Editing a minibinder against Sm D2

The target is the probable small nuclear ribonucleoprotein Sm D2.

Target sequence: MSRMNDETMEDKPDDSNGPLSILMDSVNNNTQVLINVRNNKKLLGRVRAFDRHCNMVLENVKEIWTEVPKTAKGKKKAKPINKDRFISKMFLRGDSVILVLKNPLGAPPQAN

Starting binder sequence: SSEETIKELFRKLARLVRKLREDDADYEEISRQINEVLKELKRQFPDAVVQYLIPPDPNKGRPVPAILIRVTSKEIAEALIQ

In silico complex, binder last:
Amino acid sequence: MSRMNDETMEDKPDDSNGPLSILMDSVNNNTQVLINVRNNKKLLGRVRAFDRHCNMVLENVKEIWTEVPKTAKGKKKAKPINKDRFISKMFLRGDSVILVLKNPLGAPPQAN
Amino acid sequence: SSEETIKELFRKLARLVRKLREDDADYEEISRQINEVLKELKRQFPDAVVQYLIPPDPNKGRPVPAILIRVTSKEIAEALIQ
Repeated sequence: MSRMNDETMEDKPDDSNGPLSILMDSVNNNTQVLINVRNNKKLLGRVRAFDRHCNMVLENVKEIWTEVPKTAKGKKKAKPINKDRFISKMFLRGDSVILVLKNPLGAPPQAN
Repeated sequence: SSEETIKELFRKLARLVRKLREDDADYEEISRQINEVLKELKRQFPDAVVQYLIPPDPNKGRPVPAILIRVTSKEIAEALIQ
């Protein structure tokens, strides 16, 4: 008898185009998603688990943001500096999620 | 350019969703603006799939959308990562 996390999709018609299909595709196909988060950072990673509130466990995450150097007085003359760091696994609260984009062709090699 | 246009639409969308999450947000007006951006996004980039999620906030009583979009063009997807 199959069970486990089945509640994440049993509540409804699942026309494969349902709102969470992008997250389910990431779990099933090990593909990356790009997530805009409330703190103006972007997360590029793979979804391992999610729920109907967009709470997520992400893996192999590249966290991306920009900073403006302090000495530049805050004018447009200062060029933003791109920063990133890698996070092997993280939990993301769904209420921090602004946008989720499926990156159809930018997935790295499928090591797992 | 198409790349610049889609970037601007996504930035506007993200800004509107952030405003919608603020305590004093005018939910109806911001939702109207979000829908207009989504219409324009779908018109100019029909390959994008835009989906709304209704967050479960039992104490607030209003939906706050999380928007999930499928992008089928590699060039556009890479531009959005920048």

Every structure and every effect on binding described here is a computational prediction, and none has been measured.

Trial 1. We begin with R70E/L80Q, in the binder's second strand and third helix. The starting design has no reliable pose, so we cannot say what either old residue touches. The pair is computed to be favorable, and this becomes the current lead. E70 lies against the target's K102, and Q80 against its L34 and L101. An acid plausibly suits a neighboring lysine better than arginine does, but neither edit is tested alone.

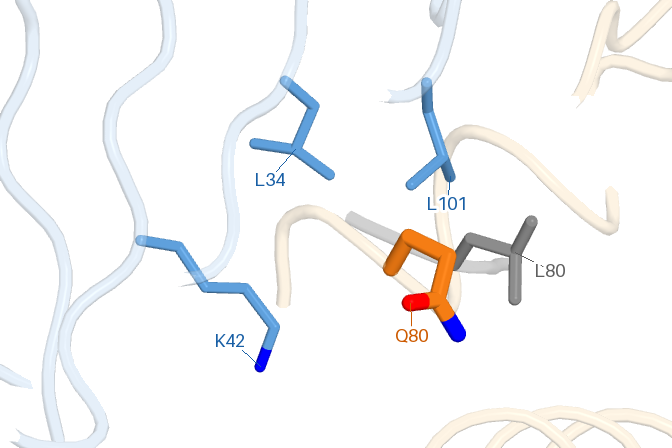
L80Q beside target L34, K42 and L101, with the old side chain gray, the new one orange and target residues blue. Dashes in these pictures mark polar contacts in a single prediction; some don't hold up in repeat predictions, and the text doesn't count them.

Trial 2. Next is L53Y/I69L. L53, in the first strand, has no consistent contact, while I69, in the second, forms backbone hydrogen bonds with target V100 and K102. The result is computed to be neutral, so the current lead stays. Y53 reaches target P19, L20 and C54 and hydrogen-bonds to the R52 backbone, but binder positions 69 and 71 lose their backbone bonds to K102. Gain and loss may cancel.

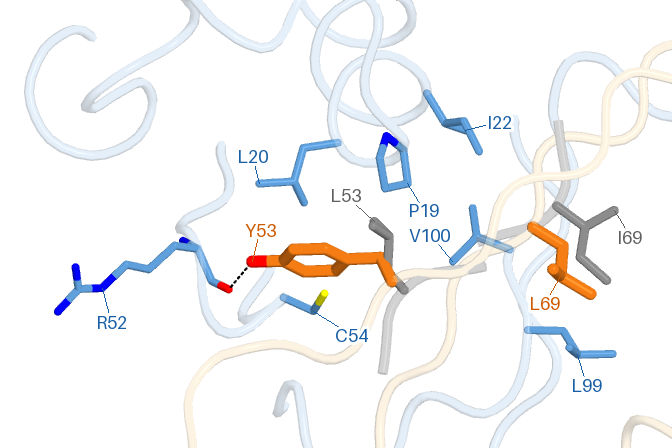
L53Y/I69L near target P19, L20, C54 and V100, with the old binder laid onto the new pose.

Trial 3. Q51Y/A66V alters one residue in each strand, neither in regular contact with the target. This too is computed to be neutral, and we set it aside. Y51 now covers target G18, P19 and I22, and V66 meets C54 and V97. The contacts do not explain why the extra packing brings no gain.

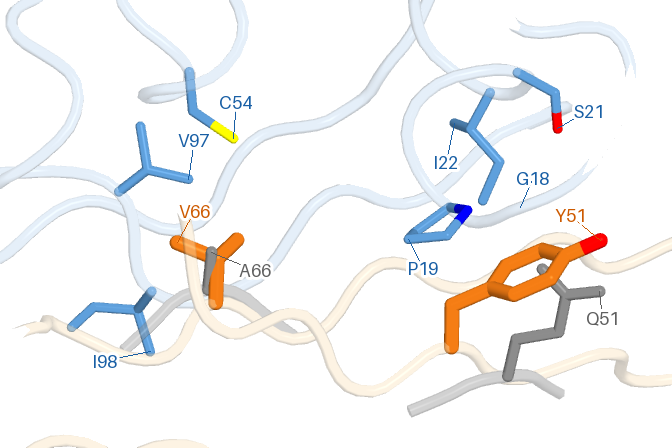
Q51Y/A66V near target G18, P19, I22, C54 and V97, with the old binder laid onto the new pose.

Trial 4. Now take R21N/K74P. R21, in the first helix, hydrogen-bonds to the backbone of target D95 and V97; K74, in the third, only grazes L105 and G106. The edits are computed to be strongly unfavorable, leaving no dependable pose. Asparagine is probably too short to replace arginine's bonds, and proline may disturb the third helix.

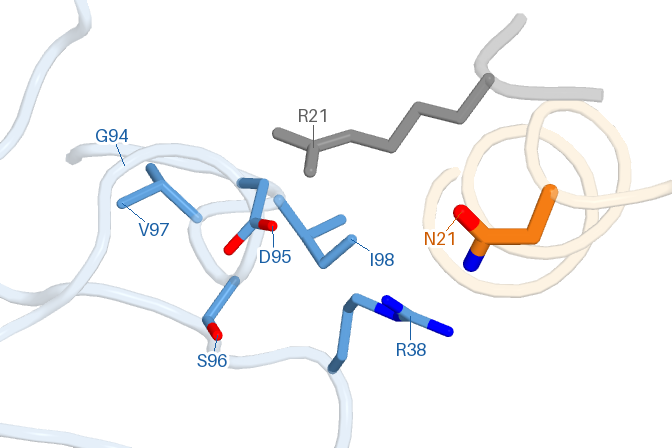
R21N near target R38, D95 and V97, with the variant laid onto the earlier design's pose.

Trial 5. In F10Y/Q82F, the first-helix F10 rests on target L101, and the binder's terminal Q82 brushes target N82. The combination is computed to be unfavorable, and the pose again becomes uncertain. A hydroxyl may sit poorly against leucine, although the new terminal phenylalanine could also be responsible.

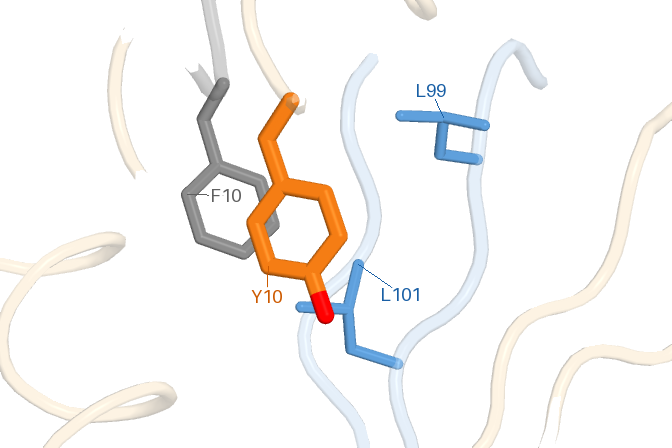
F10Y beside target L99 and L101.

Trial 6. R21N/L68M/T72K replaces the arginine that bonds to the target backbone, a second-strand leucine lying on target I22, and a loop threonine skimming G106 and A107. The set is computed to be unfavorable, with no well-defined pose. R21N has now appeared in two such variants, which casts suspicion on it without isolating it.

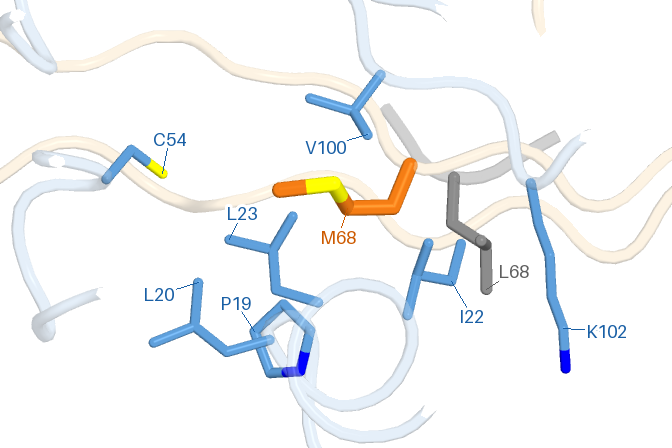
L68M among target P19, I22, L23 and V100.

Trial 7. We turn to R18K/Q51Y/L53Y. R18, in the first helix, hydrogen-bonds to target N40 and the R38 backbone and leans on I98; the other two have no lasting contacts. Together the edits are computed to be favorable, and all three enter the current lead. K18 preserves arginine's contacts. Y51 covers target G18, P19 and I22, while Y53 covers P19, L20 and C54 and bonds to the R52 backbone. Binder P55 and P56 also settle on target H53 and R52, respectively. Two rings may bury this patch better than one, though K18 could contribute.

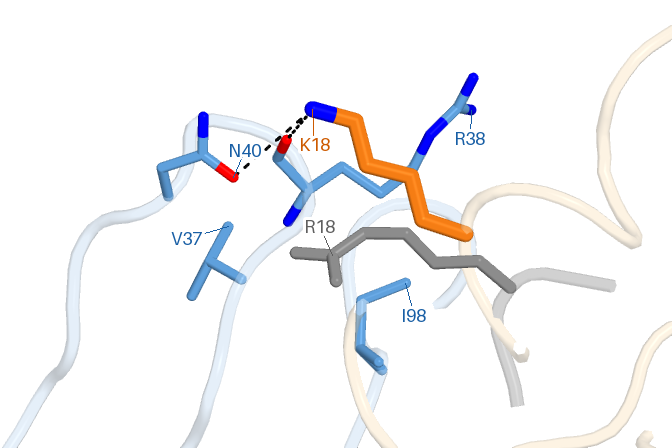
R18K beside target R38, N40 and I98.

Trial 8. For F10N/E70L, the old F10 is now seen against target L99, and E70 forms a salt bridge with K102. This pair is computed to be unfavorable. N10 hydrogen-bonds to target N36, L70 touches I22 and K102, and binder L68 loses target L23. The new contacts presumably do not repay the loss of aromatic packing and a charge pair.

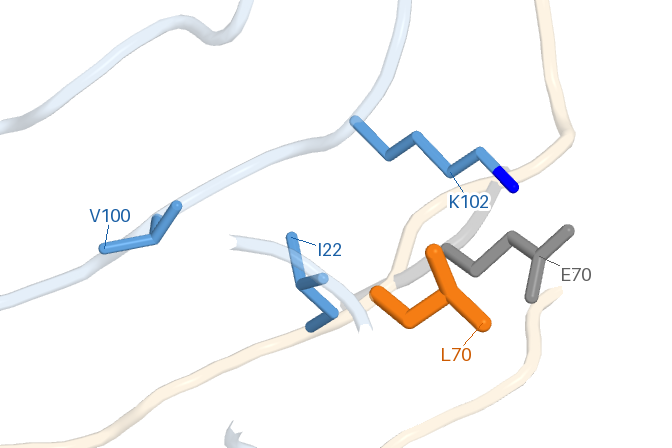
E70L beside target I22, V100 and K102.

Trial 9. A14I is a single edit in the first helix, where alanine scarcely reaches target N36 and I98. It is computed to be strongly favorable and joins the current lead. Isoleucine packs against both residues. Here we can credit one edit, and the likely reason is that a larger, branched hydrophobic side chain fills space that alanine leaves empty.

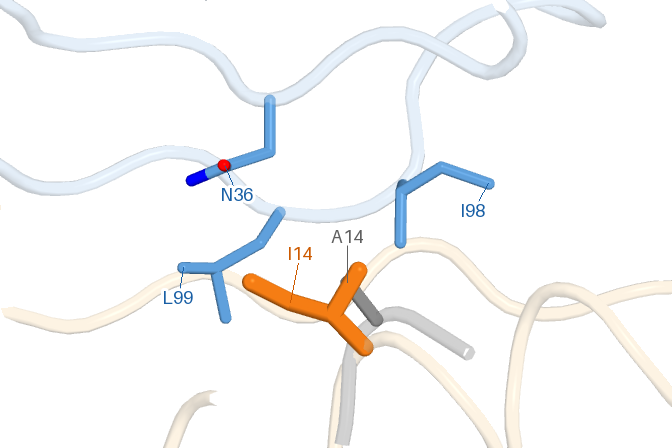
A14I beside target N36, I98 and L99.

Trial 10. Consider K18L/R21G/I81V. K18 bonds to target N40 and touches I98. R21 bonds to the D95 and V97 backbone and contacts I98 and the like-charged R38. I81, in the third helix, rests on target L34. The trio is computed to be unfavorable. L18 packs against R38 and I98 without the hydrogen bond, G21 makes no regular contact, and V81 moves to L105. Losing the first helix's polar links is a plausible cause.

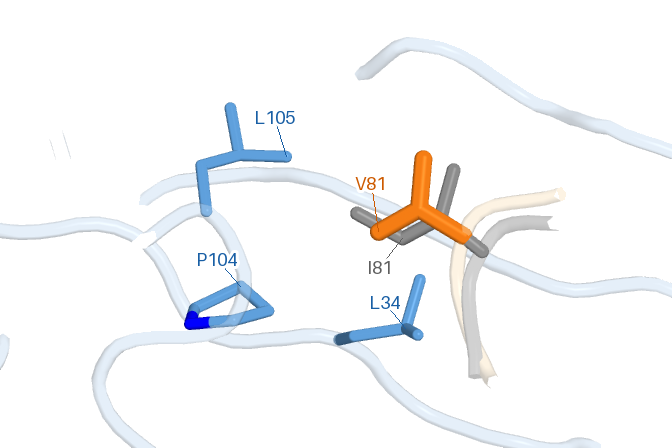
I81V near target L34, P104 and L105.

Trial 11. Y53I/V71L changes the tyrosine spanning target P19, L20, R52 and C54, along with a second-strand valine on L101. The outcome is computed to be strongly unfavorable. I53 retains only P19, L71 loses steady contact, and binder P55 and P56 come away from target H53 and R52. The tyrosine may help seat that loop, since it also gained contacts in both trials that introduced Y53.

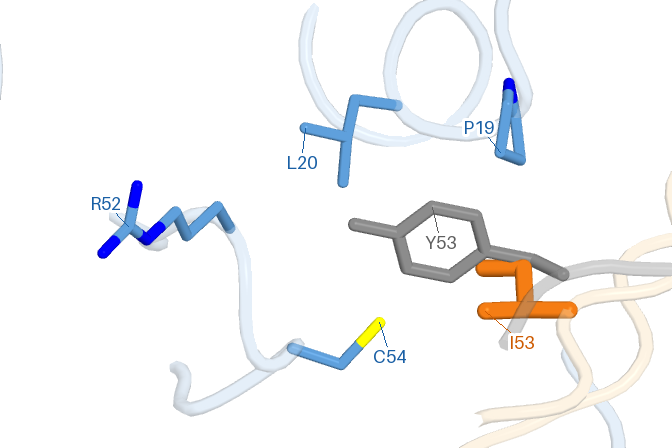
Y53I near target P19, L20, R52 and C54.

Trial 12. I14M/L68E/V71T involves three hydrophobic contacts: I14 on target N36 and I98, L68 on I22, L23 and V100, and V71 on L101. The edits are computed to be strongly unfavorable, and no trustworthy pose remains. Burying glutamate among nonpolar side chains is an obvious suspect, but the other two edits may add to the cost.

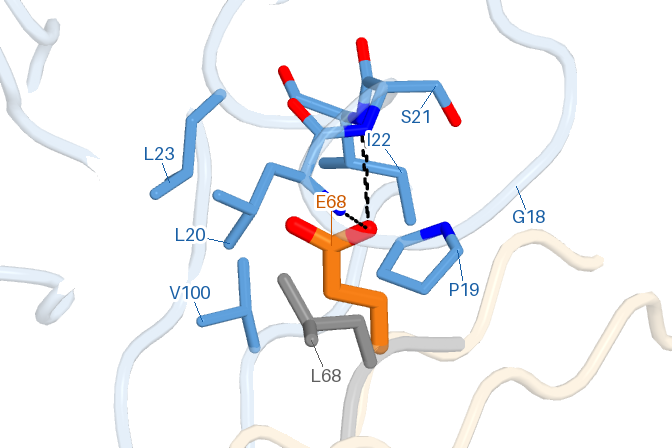
L68E among target P19, I22, L23 and V100.

Trial 13. With V64R/A66V, we replace a loop valine that has no steady contact and an alanine just within reach of target V97 and I98. The pair is computed to be favorable, and the current lead takes both. V66 packs against target C54 and V97, R64 only brushes D95, and binder L68 gains target P19. Valine may fill a small gap, but it brought no net gain in trial 3, so the surrounding edits or R64's charge may matter.

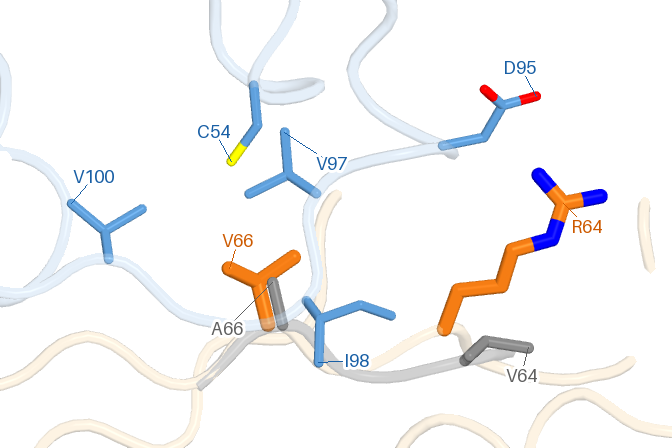
V64R/A66V near target C54, D95 and V97.

Trial 14. Next comes K12R/P55I/I69L. K12, in the first helix, makes no regular contact; P55 lies on target H53; and I69 pairs with the V100 and K102 backbone while touching L101. This is computed to be unfavorable. R12 stays clear of the target, I55 adds C54, and L69 adds L99. However, binder L68, E70 and V71 lose target P19, I22 and L101, respectively, suggesting a poorer fit along the strand.

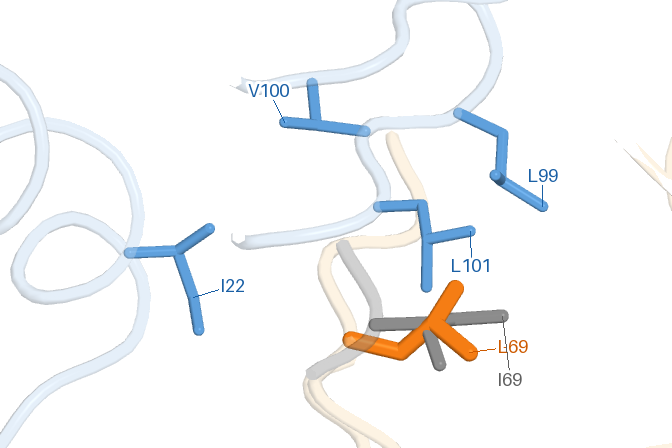
I69L beside target L99, V100 and L101.

Trial 15. I69Y/E70D/K74Q changes that same isoleucine, the glutamate now lying on target I22 and P104, and a lysine grazing N103. The change is computed to be unfavorable. Y69 keeps the old contacts, D70 forms a salt bridge with K102, and Q74 has no steady partner. Binder V71 loses its backbone bond to K102, and A77 leaves target N103. The salt bridge apparently cannot offset loosening at the strand's end.

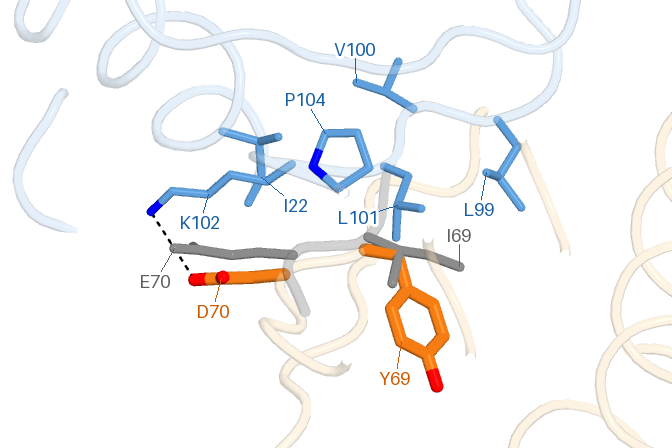
I69Y/E70D near target I22, L101, K102 and P104.

Trial 16. In E28P/P65I/Q80L, the second-helix E28 has no stable contact, and the loop residue P65 barely meets target I98. Q80 touches L34 and L101, and its backbone bonds to K42. The effect is computed to be neutral, leaving the current lead unchanged. P28 makes no contact, I65 only skims V97 and I98, and L80 keeps L101 and the backbone bond. Glutamine therefore seems dispensable at position 80 in this setting.

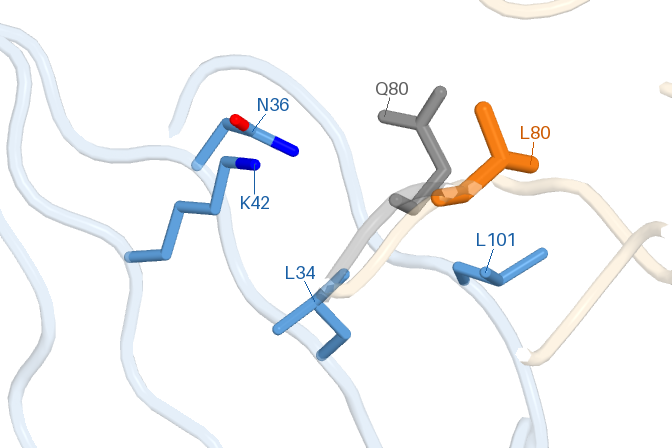
Q80L beside target L34, K42 and L101.

Trial 17. Now we try V50A/L68K/I81F. V50, in the first strand, has no regular target contact; L68 nestles among target P19, I22, L23 and V100; and I81 touches L34 and P108. These edits are computed to be strongly unfavorable. The pose shifts: K68 keeps only P19, F81 moves to target I64, and A50 remains out of contact. As with glutamate, a charge at position 68 probably suits its hydrophobic surroundings poorly.

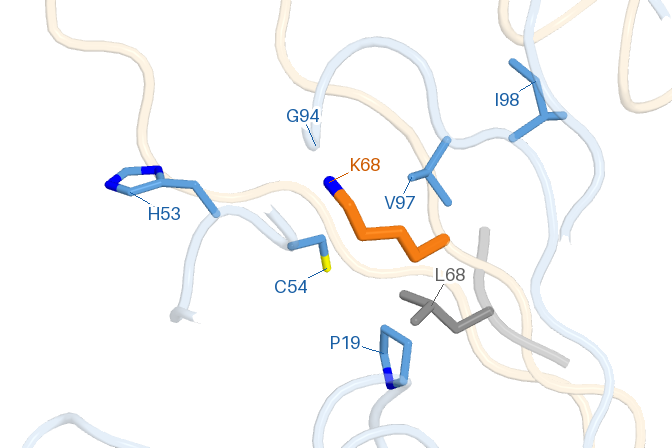
L68K near target P19, C54 and V97, with the old binder laid onto the new pose.

Trial 18. I67K/Q80F replaces a second-strand isoleucine, which packs on target L99 and pairs with the I98 and V100 backbone, and the glutamine against L34 and L101. The pair is computed to be strongly unfavorable, with no reliable pose. Lysine may unsettle the strand pairing by bringing charge into a nonpolar site, or phenylalanine may be too bulky at position 80.

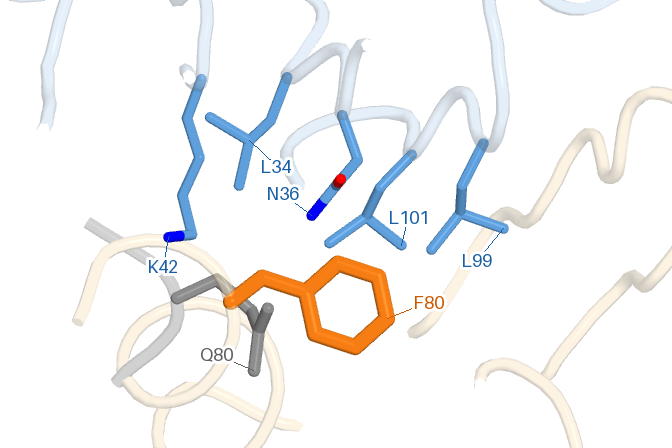
Q80F near target L34, K42 and L101.

Trial 19. P55I/I69L revisits the proline on target H53 and the isoleucine on L101, this time leaving K12 alone. It is computed to be unfavorable. I55 again adds C54 and L69 adds L99, but binder P56 loses target R52 and H53, and L68 loses P19. So the setback in trial 14 does not require K12R. Proline may hold the loop in shape, though we cannot separate its role from that of I69.

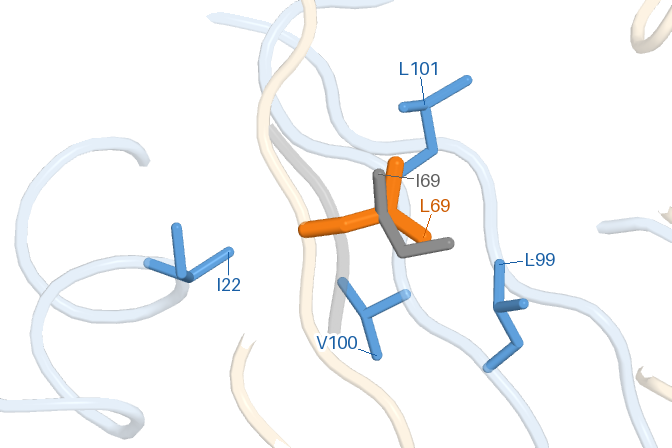
I69L with target I22, L99, V100 and L101.

The best design overall is the lead from trial 13, carrying A14I/R18K/Q51Y/L53Y/V64R/A66V/R70E/L80Q. It has a confidently modelled interface and is computed to be much more favorable than the start.

Final binder sequence: SSEETIKELFRKLIRLVKKLREDDADYEEISRQINEVLKELKRQFPDAVVYYYIPPDPNKGRPRPVILIEVTSKEIAEAQIQ

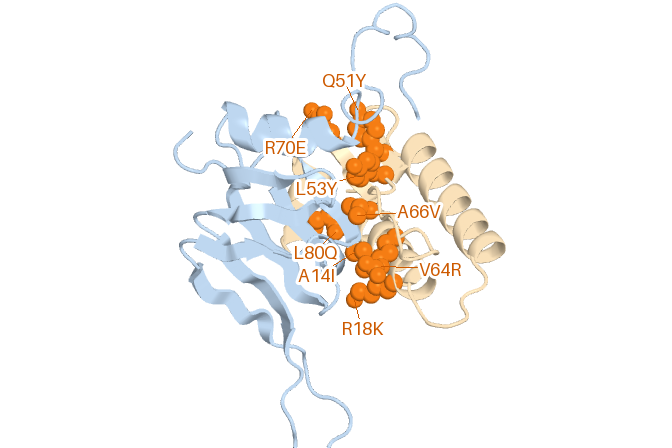
The final complex, with the target pale blue, the binder pale orange and side chains that differ from the start as orange spheres.

What does this target want? The predictions favor a binder strand whose positions 67, 69 and 71 pair with the backbone of target I98, V100 and K102. Its side chains are mostly aliphatic: V66, I67, I69, V71 and especially L68, which sits among target P19, I22, L23 and V100. Glutamate suits position 70, near target K102.

On the binder's first helix, the predictions favor F10 against target L99 and L101, and isoleucine at 14 against N36 and I98, the one gain traced to a single edit. Long, basic side chains at 18 and 21 supply hydrogen bonds. Tyrosines at 51 and 53 cover the patch around target P19, binder P55 and P56 meet target H53, and binder Q80 and I81 rest on target L34.

The things to avoid, judging from edits made in combination, are charge at binder positions 67 and 68, polar replacements at 10, short side chains at 21, and giving up Y53 or P55. An added contact is of little predicted value if it loosens the paired strand or the neighboring loop.